User: An asparagine sits beside a hydrophobic patch on my target, an anti-sigma factor antagonist from Bacteroidota. How does my 94-residue minibinder meet that site?

Target: MIFTYKSNSKDTVNVYSLRGELISKDQAAPLLEEVDTAISKNSTKILLNLSDLKYMNSSGLNVIINILTRARKAGGDLAICCVNKKINELLVITKLNSVFNVCDDEEKAVKLLSQ

Starting design: DEDDEDEEAYLKLISLIVRFIDILAKNGGKPDEEAIEKLIRRIKRAARKAPKKILENAMQAFKIFFKLEFGDEGDEYVKLFEKIFEKVMKEKDQ

In silico complex, binder last:
């Protein structure tokens, strides 16, 4: 299973665009290290763009939870956007759709995080 | 805020539940007993702090995650967690 990501910034938001399938914590280790580095530099507003992420399992959800809790502990926040139907259904049945800041697109997510 | 505390309790339980499933998956369904016992103790501790509704939601999430990983196999761990969560819920009724 292949998982990759690209990092970028928009305004004060660190944007990570995920691609492929996220099914283990080991796949996300470089991403988690980049997030920790950003947080250490007081860049605490994190956006995960899932437009190219086809699938994730419970380990993938836990990666997102870890990023959320790290960002919030540092005074920031996490948003996710562009969630496909299959992933959205997983969020709904696990009731994580009400815990995560889920936005339709990148523009709305950046606006939410910039408030 | 109580909604924030409920949210934190839920996220803690979900994270521990996922770690339990990960350990089982890596060991082919034969857990490292010491690691599993430690993790079960952490899950029980977190469950005692959580409201009953959060615990019910966490049990439902566990069943969903377990089926995603193992399908219809390994039902004995689902029954184990049902007994754990039922016992903790009964303790809250005291």
């Amino acid at each position: 299973m292949i998982f990759t990501y690209k990092s970028n910034s928009k305004d004060t938001v660190n944007v990570y665009s995920l691609r492929g399938e996220l099914i283990s914590k080991d796949q996300a280790a470089p991403l988690l290290e980049e997030v920790d580095t950003a947080i250490s530099k007081n860049s605490t507003k994190i956006l995960l763009n899932l437009s190219d992420l086809k699938y994730m399992n419970s380990s993938g959800l836990n990666v997102i939870i870890n990023i959320l809790t790290r960002a919030r502990k540092a005074g920031g926040d996490l948003a996710i956007c562009c969630v496909n139907k299959k992933i959205n259904e997983l969020l709904v049945i696990t009731k994580l759709n009400s815990v995560f800041n889920v936005c339709d697109d990148e523009e709305k997510a950046v606006k939410l995080l910039s408030q | 805020d109580e909604d924030d505390e409920d949210e934190e309790a839920y996220l803690k339980l979900i994270s521990l539940i996922v770690r339990f499933i990960d350990i089982l998956a890596k060991n082919g369904g034969k857990p490292d007993e010491e690691a599993i016992e430690k993790l079960i103790r952490r899950i029980k501790r977190a469950a005692r702090k959580a409201p009953k509704k959060i615990l019910e939601n966490a049990m439902q999430a566990f069943k969903i995650f377990f089926k995603l990983e193992f399908g219809d196999e390994g039902d004995e761990y689902v029954k184990l967690f049902e007994k754990i969560f039922e016992k903790v819920m009964k303790e809250k009724d005291q």

Advisor: All structures and binding outcomes here are computed, not measured. That asparagine, target N62, hydrogen-bonds to S15 on binder helix 1. Along this helix, L11 and I14 cover target I65, E7 pairs with target R72, and Y10 and D22 hydrogen-bond to the target's T94 backbone and S59, respectively. Binder helix 3 rests I64 and F65 against target T94.

User: Before I put D22N/F65Y on the order sheet, does it hurt binding?

Advisor: Yes, predicted binding suffers badly. Binder D22 starts out bonded to target S59, and F65 lies against target S58, L61 and T94. The variant has no reliable pose, so neither the lost charge nor the added hydroxyl can be singled out.

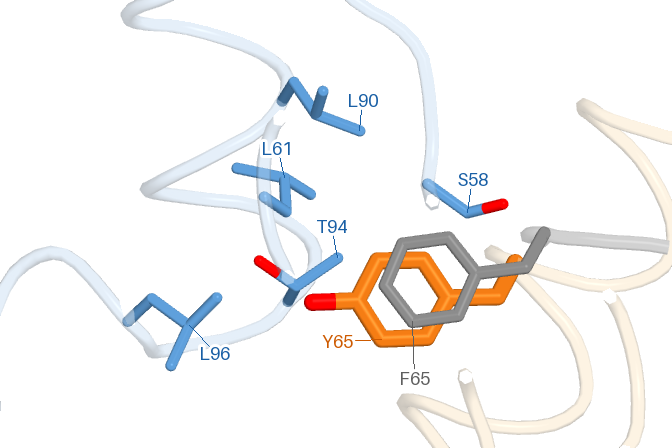
F65Y, with the old side chain gray, the new one orange, and target residues including S58, L61 and T94 blue. Only one of the repeated predictions is pictured each time, with dashes for its possible hydrogen bonds; some don't hold up in repeat predictions, and the text doesn't count them.

User: Is E7V/I64M an upgrade or a downgrade?

Advisor: A predicted downgrade. Binder V7 still touches target V99 but cannot form glutamate's salt bridge with R72. Binder M64 keeps target I93 and loses T94. Either loss could matter.

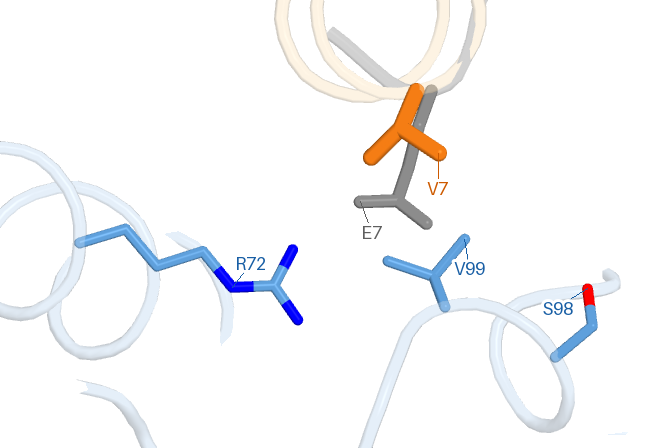
E7V beside target R72, S98 and V99.

User: True or false: with V18A, the binder no longer binds as well as the running best.

Advisor: False; it is predicted to bind better and becomes the running best. Alanine touches target S58 and N62, as valine does. Elsewhere, binder K26 gains a salt bridge with target D26, and binder E69 a hydrogen bond to target N57. The smaller side chain may let the helices settle closer.

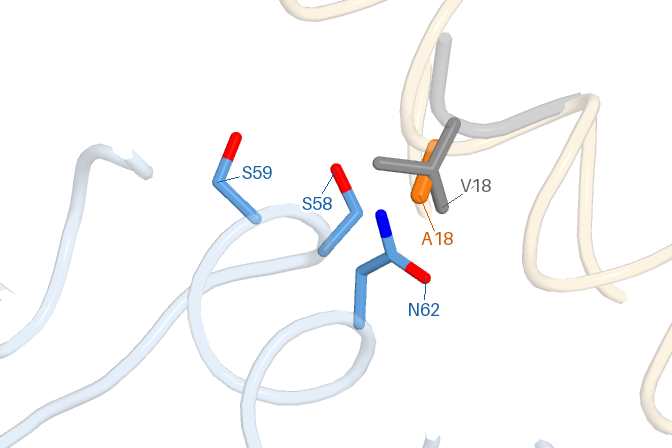
V18A beside target S58, S59 and N62.

User: How would you characterise the impact of S15L on the bound state?

Advisor: The modelled bound state is greatly destabilised. Leucine lies against target N62 and I65 but gives up serine's hydrogen bond to N62. That amide probably prefers a small polar partner here.

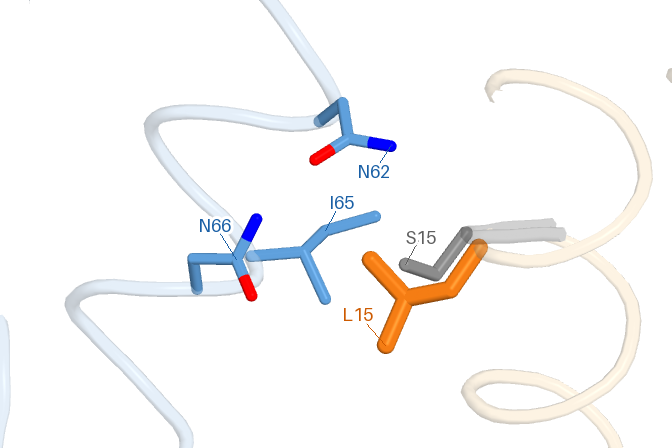
S15L with target N62, I65 and N66.

User: Will L11F let the binder engage the target more strongly?

Advisor: No, far less strongly, by prediction. The ring keeps leucine's contacts with target I65 and V99 and adds L68, while binder D22 loses its bond to target S59. The extra bulk may shift helix 1.

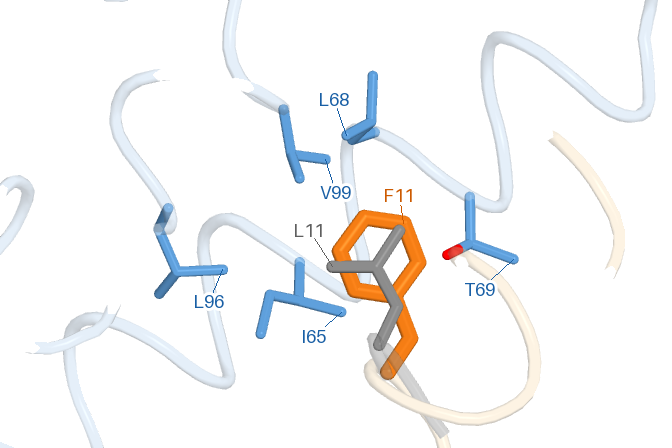
L11F among target I65, L68 and V99.

User: I only have budget for variants that improve binding. Does A18M/F65L qualify?

Advisor: It doesn't; predicted binding drops sharply. Binder M18 reaches beyond target S58 and N62 to L61 and T94, while binder L65 retains only target T94. Binder Y10 changes neighbours, I14 leaves target I65, and E69 loses its bond to target N57. Crowding by methionine is plausible, though this trial cannot separate the substitutions.

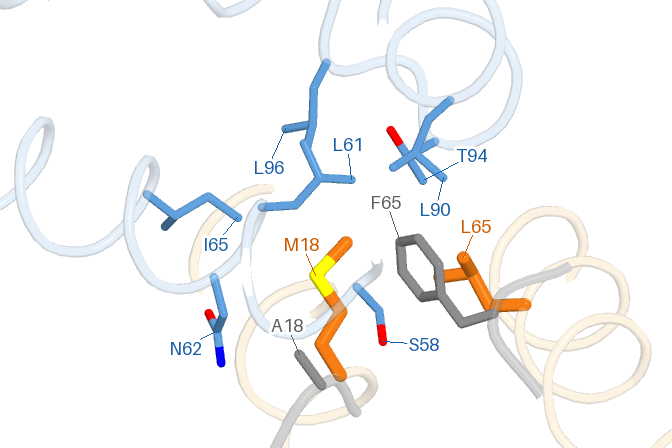
A18M/F65L with target S58, L61, N62 and T94.

User: Before I order L11W/A61G, does it hurt binding?

Advisor: Yes, computed binding suffers severely. In the running best, binder L11 meets target I65 and V99, and binder A61 meets target T94. The variant cannot be placed with confidence. Tryptophan may be too large, and glycine may loosen helix 3.

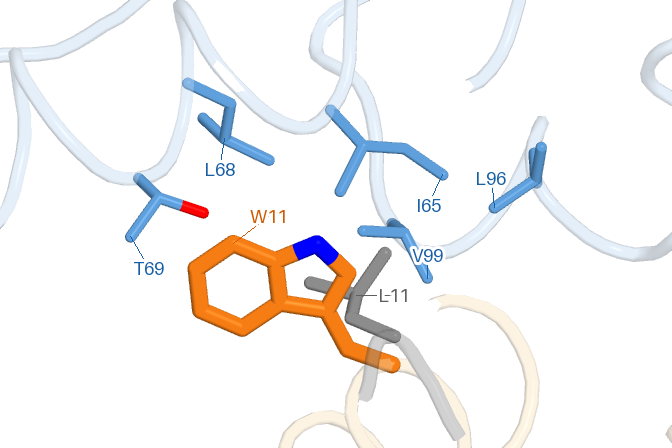
L11W near target I65, L68 and V99.

User: Is K49R an upgrade or a downgrade?

Advisor: Neither; a sideways move in the predictions. Neither lysine nor arginine makes lasting target contact from this spot on binder helix 2. Binder F65 picks up target L90 without evident benefit, and the running best still carries only V18A.

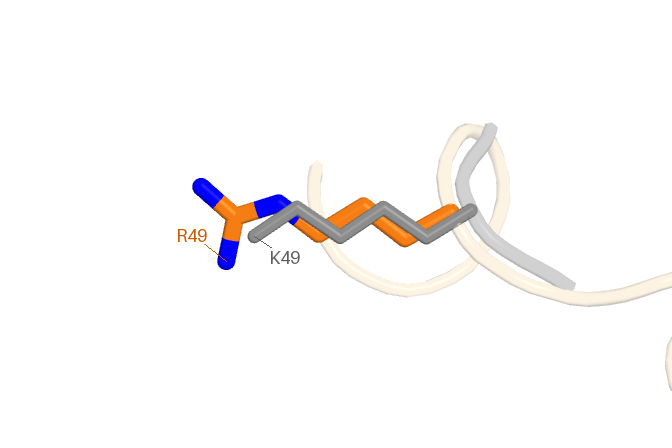
K49R, with no target residue close enough to draw.

User: True or false: L11Y binds less well than the running best.

Advisor: True, it is expected to bind far less well. Like phenylalanine, tyrosine adds target L68 to I65 and V99; binder Y10 also gains target K95. Both rings touch more and fare worse, suggesting that this patch suits leucine's size and shape.

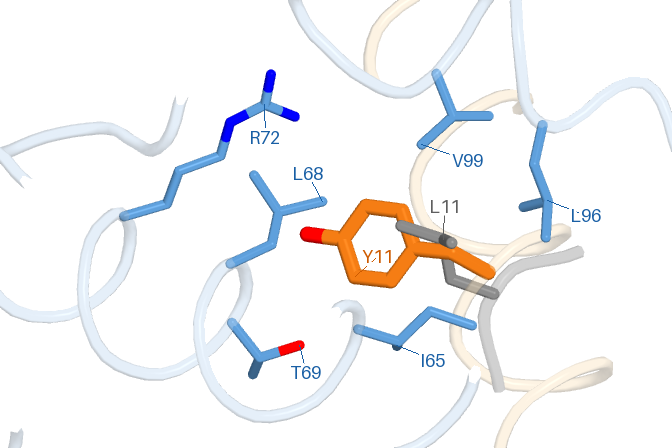
L11Y among target I65, L68, R72 and V99.

User: What does E69Y do to the bound state?

Advisor: It is strongly destabilised in the model. The substitution removes the glutamate that hydrogen-bonds to target N57, and no dependable pose emerges. A bulky ring may be a poor replacement for a carboxylate at this polar spot.

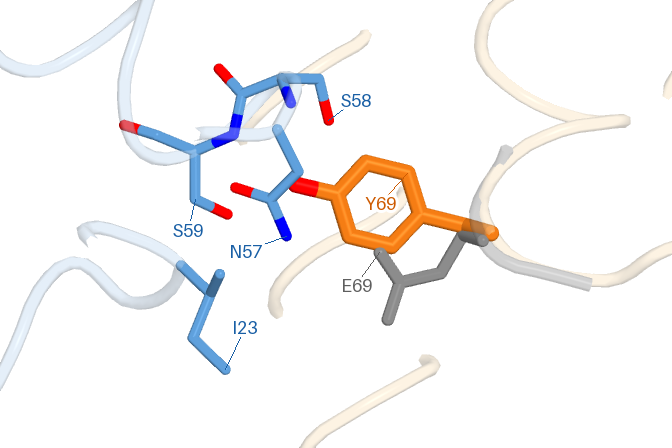
E69Y laid onto the earlier design's pose, near target N57, S58 and S59.

User: Will I21L/D22L make the binder hold on more strongly?

Advisor: No, much less strongly, as computed. Binder I21 only grazes target S58, whereas binder D22 makes a hydrogen bond to target S59 that leucine's side chain cannot. Lost polarity is a possible cause, but the variant's pose is too uncertain to tell.

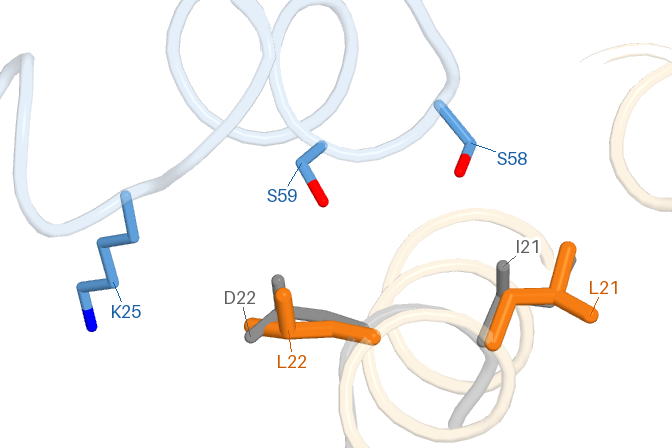
I21L/D22L near target K25, S58 and S59.

User: Does E7R/S15Y earn a place in my budget?

Advisor: It doesn't; predicted binding falls steeply. Binder R7 keeps target V99 but loses the salt bridge, now sharing the charge of target R72. Binder Y15 trades the hydrogen bond to target N62 for packing against N62 and I65. New contacts from binder Y10 and L11 apparently cannot compensate.

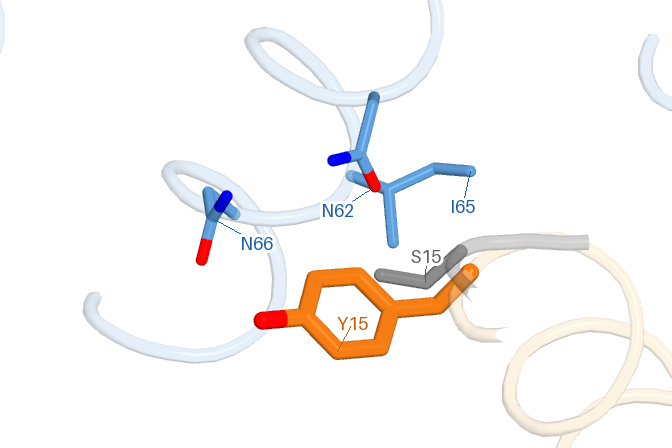
S15Y with target N62, I65 and N66.

User: Before R19D/F65L goes on the order sheet, does it hurt binding?

Advisor: No, it is predicted to help, and joins V18A in the running best. Binder R19 only brushes target N62; D19 hydrogen-bonds to it and forms a salt bridge with target K25. Binder L65 keeps target S58 and T94 but not L61, and binder D22 loses its bond to target S59. Placing an acid near the lysine may drive the gain, though neither substitution is tested alone. F65L is tolerated here, which casts more suspicion on A18M in the earlier pairing.

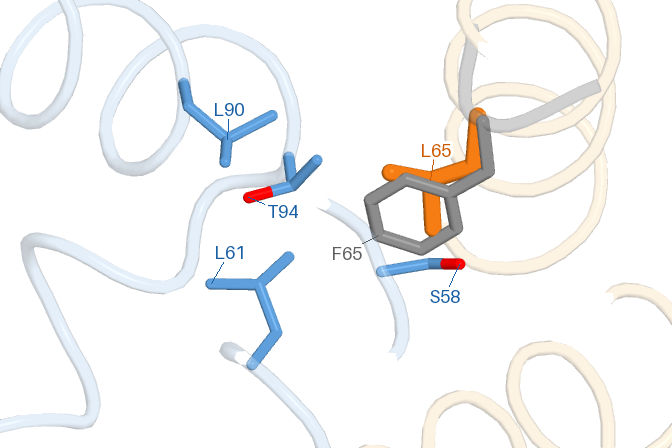
F65L beside target S58, L61, L90 and T94.

User: Upgrade or downgrade: N57D/E69D?

Advisor: A downgrade, by prediction. Binder D57 adds a salt bridge to its existing contact with target K95. Binder D69 touches target N57 but hydrogen-bonds to S58 instead, and binder L68 gains target L90. The switch of hydrogen-bond partner may outweigh the new charge pair.

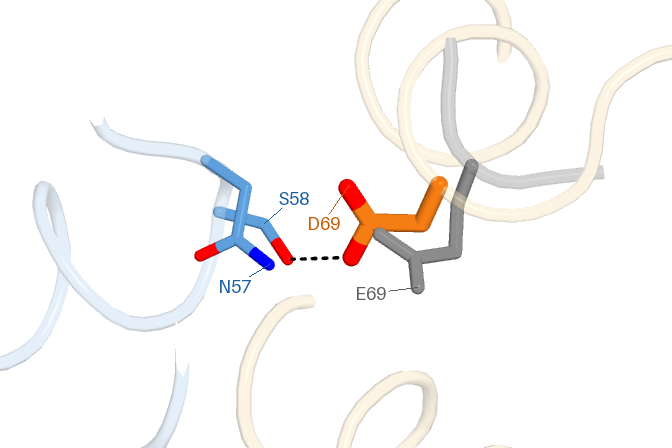
E69D beside target N57 and S58.

User: True or false: I21V/L68M falls short of the running best.

Advisor: True, its modelled binding is weaker. Binder position 21 still hardly reaches target S58. Binder L68 skims target Y55 and L90, whereas M68 presses against target N57 and L90. Binder D22 regains its bond to target S59, but E69 loses its own to target N57, perhaps because methionine intrudes.

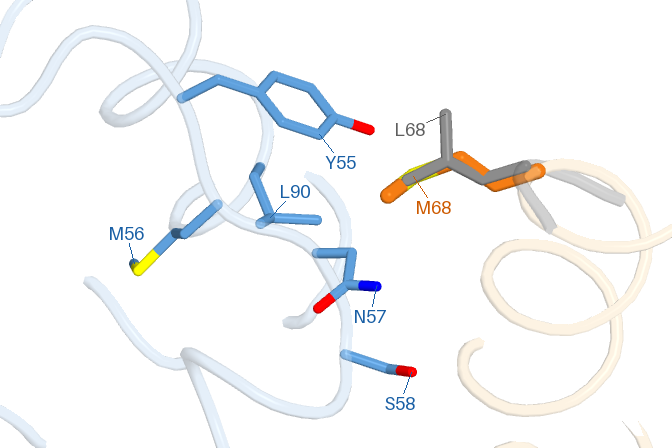
L68M among target Y55, N57 and L90.

User: How does L11Q/E69Y affect the bound state?

Advisor: The computed bound state is heavily destabilised, and the binder sits differently. Binder position 11 moves from target I65 and V99 to L90, I93 and T94, while position 69 moves from target N57 to V99. Replacing a hydrophobic anchor and a polar one together probably removes what sets the orientation.

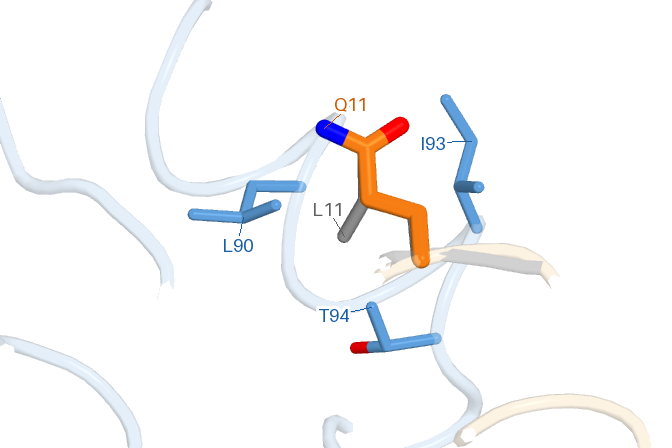
L11Q, with the old binder laid onto the new pose, near target L90, I93 and T94.

User: Will E69D alone let the binder engage more strongly?

Advisor: No, less strongly, the predictions say. Again the hydrogen bond moves from target N57 to S58, and binder L68 gains target L90. This substitution therefore does harm without N57D. Aspartate keeps the charge but is one carbon shorter, so reach seems to matter.

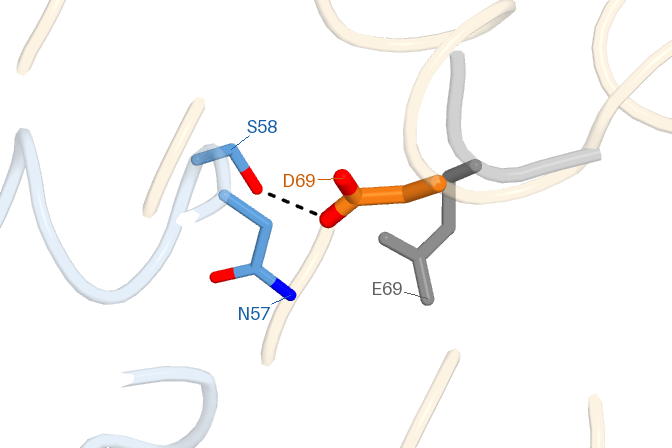
E69D with target N57 and S58.

User: On a budget for improvements only, does D22E/G29L qualify?

Advisor: It qualifies; predicted binding goes up, and both substitutions are kept. Binder D22 by now scarcely meets target S59. The longer E22 hydrogen-bonds to target S59 and the K25 backbone, and rests against S24 and K25. Binder loop position 29 has no stable target contact before or after, so glutamate's reach is the likelier explanation, though it is not isolated.

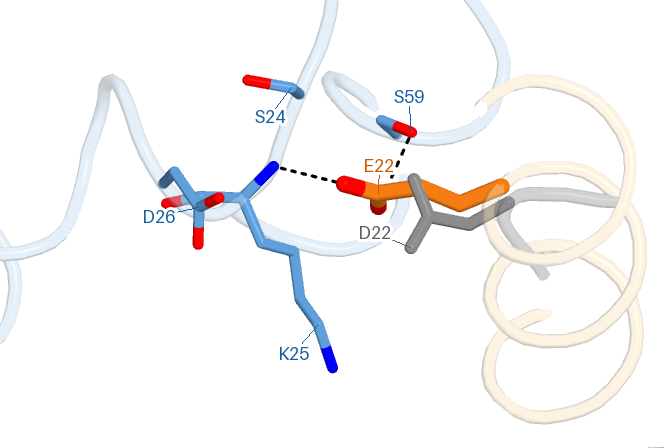
D22E beside target S24, K25, D26 and S59.

User: Which design is best overall?

Advisor: The one carrying V18A/R19D/D22E/G29L/F65L. It is predicted to bind far better than the start, with a confidently modelled interface.

Final design: DEDDEDEEAYLKLISLIADFIEILAKNGLKPDEEAIEKLIRRIKRAARKAPKKILENAMQAFKILFKLEFGDEGDEYVKLFEKIFEKVMKEKDQ

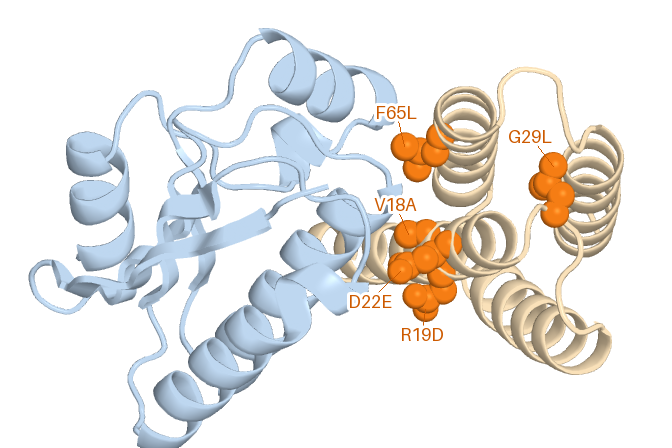
The whole final complex, target pale blue and binder pale orange, with side chains that differ from the start as orange spheres.

User: What does this target want from a binder?

Advisor: The predictions favor moderately sized hydrophobic side chains on its nonpolar patch: binder L11 against target I65 and V99, binder I14 against target I65, and binder A61, I64 and L65 around target L61, I93 and T94. Facing target N62, they favor small residues, with a hydrogen-bonding serine at binder position 15 and alanine at 18.

Around that core, they favor polar groups matched in charge and length. Binder E7, D19 and K26 pair with target R72, K25 and D26, respectively, and binder Y10 bonds to the target's T94 backbone. Glutamates at binder positions 22 and 69 reach target S59 and N57.

They disfavor aromatic rings at binder position 11, large side chains at 15, and a shorter acid or a ring at 69. On the weaker evidence of paired substitutions, they also argue against bulk at 18 and against removing the acids at 7 and 22.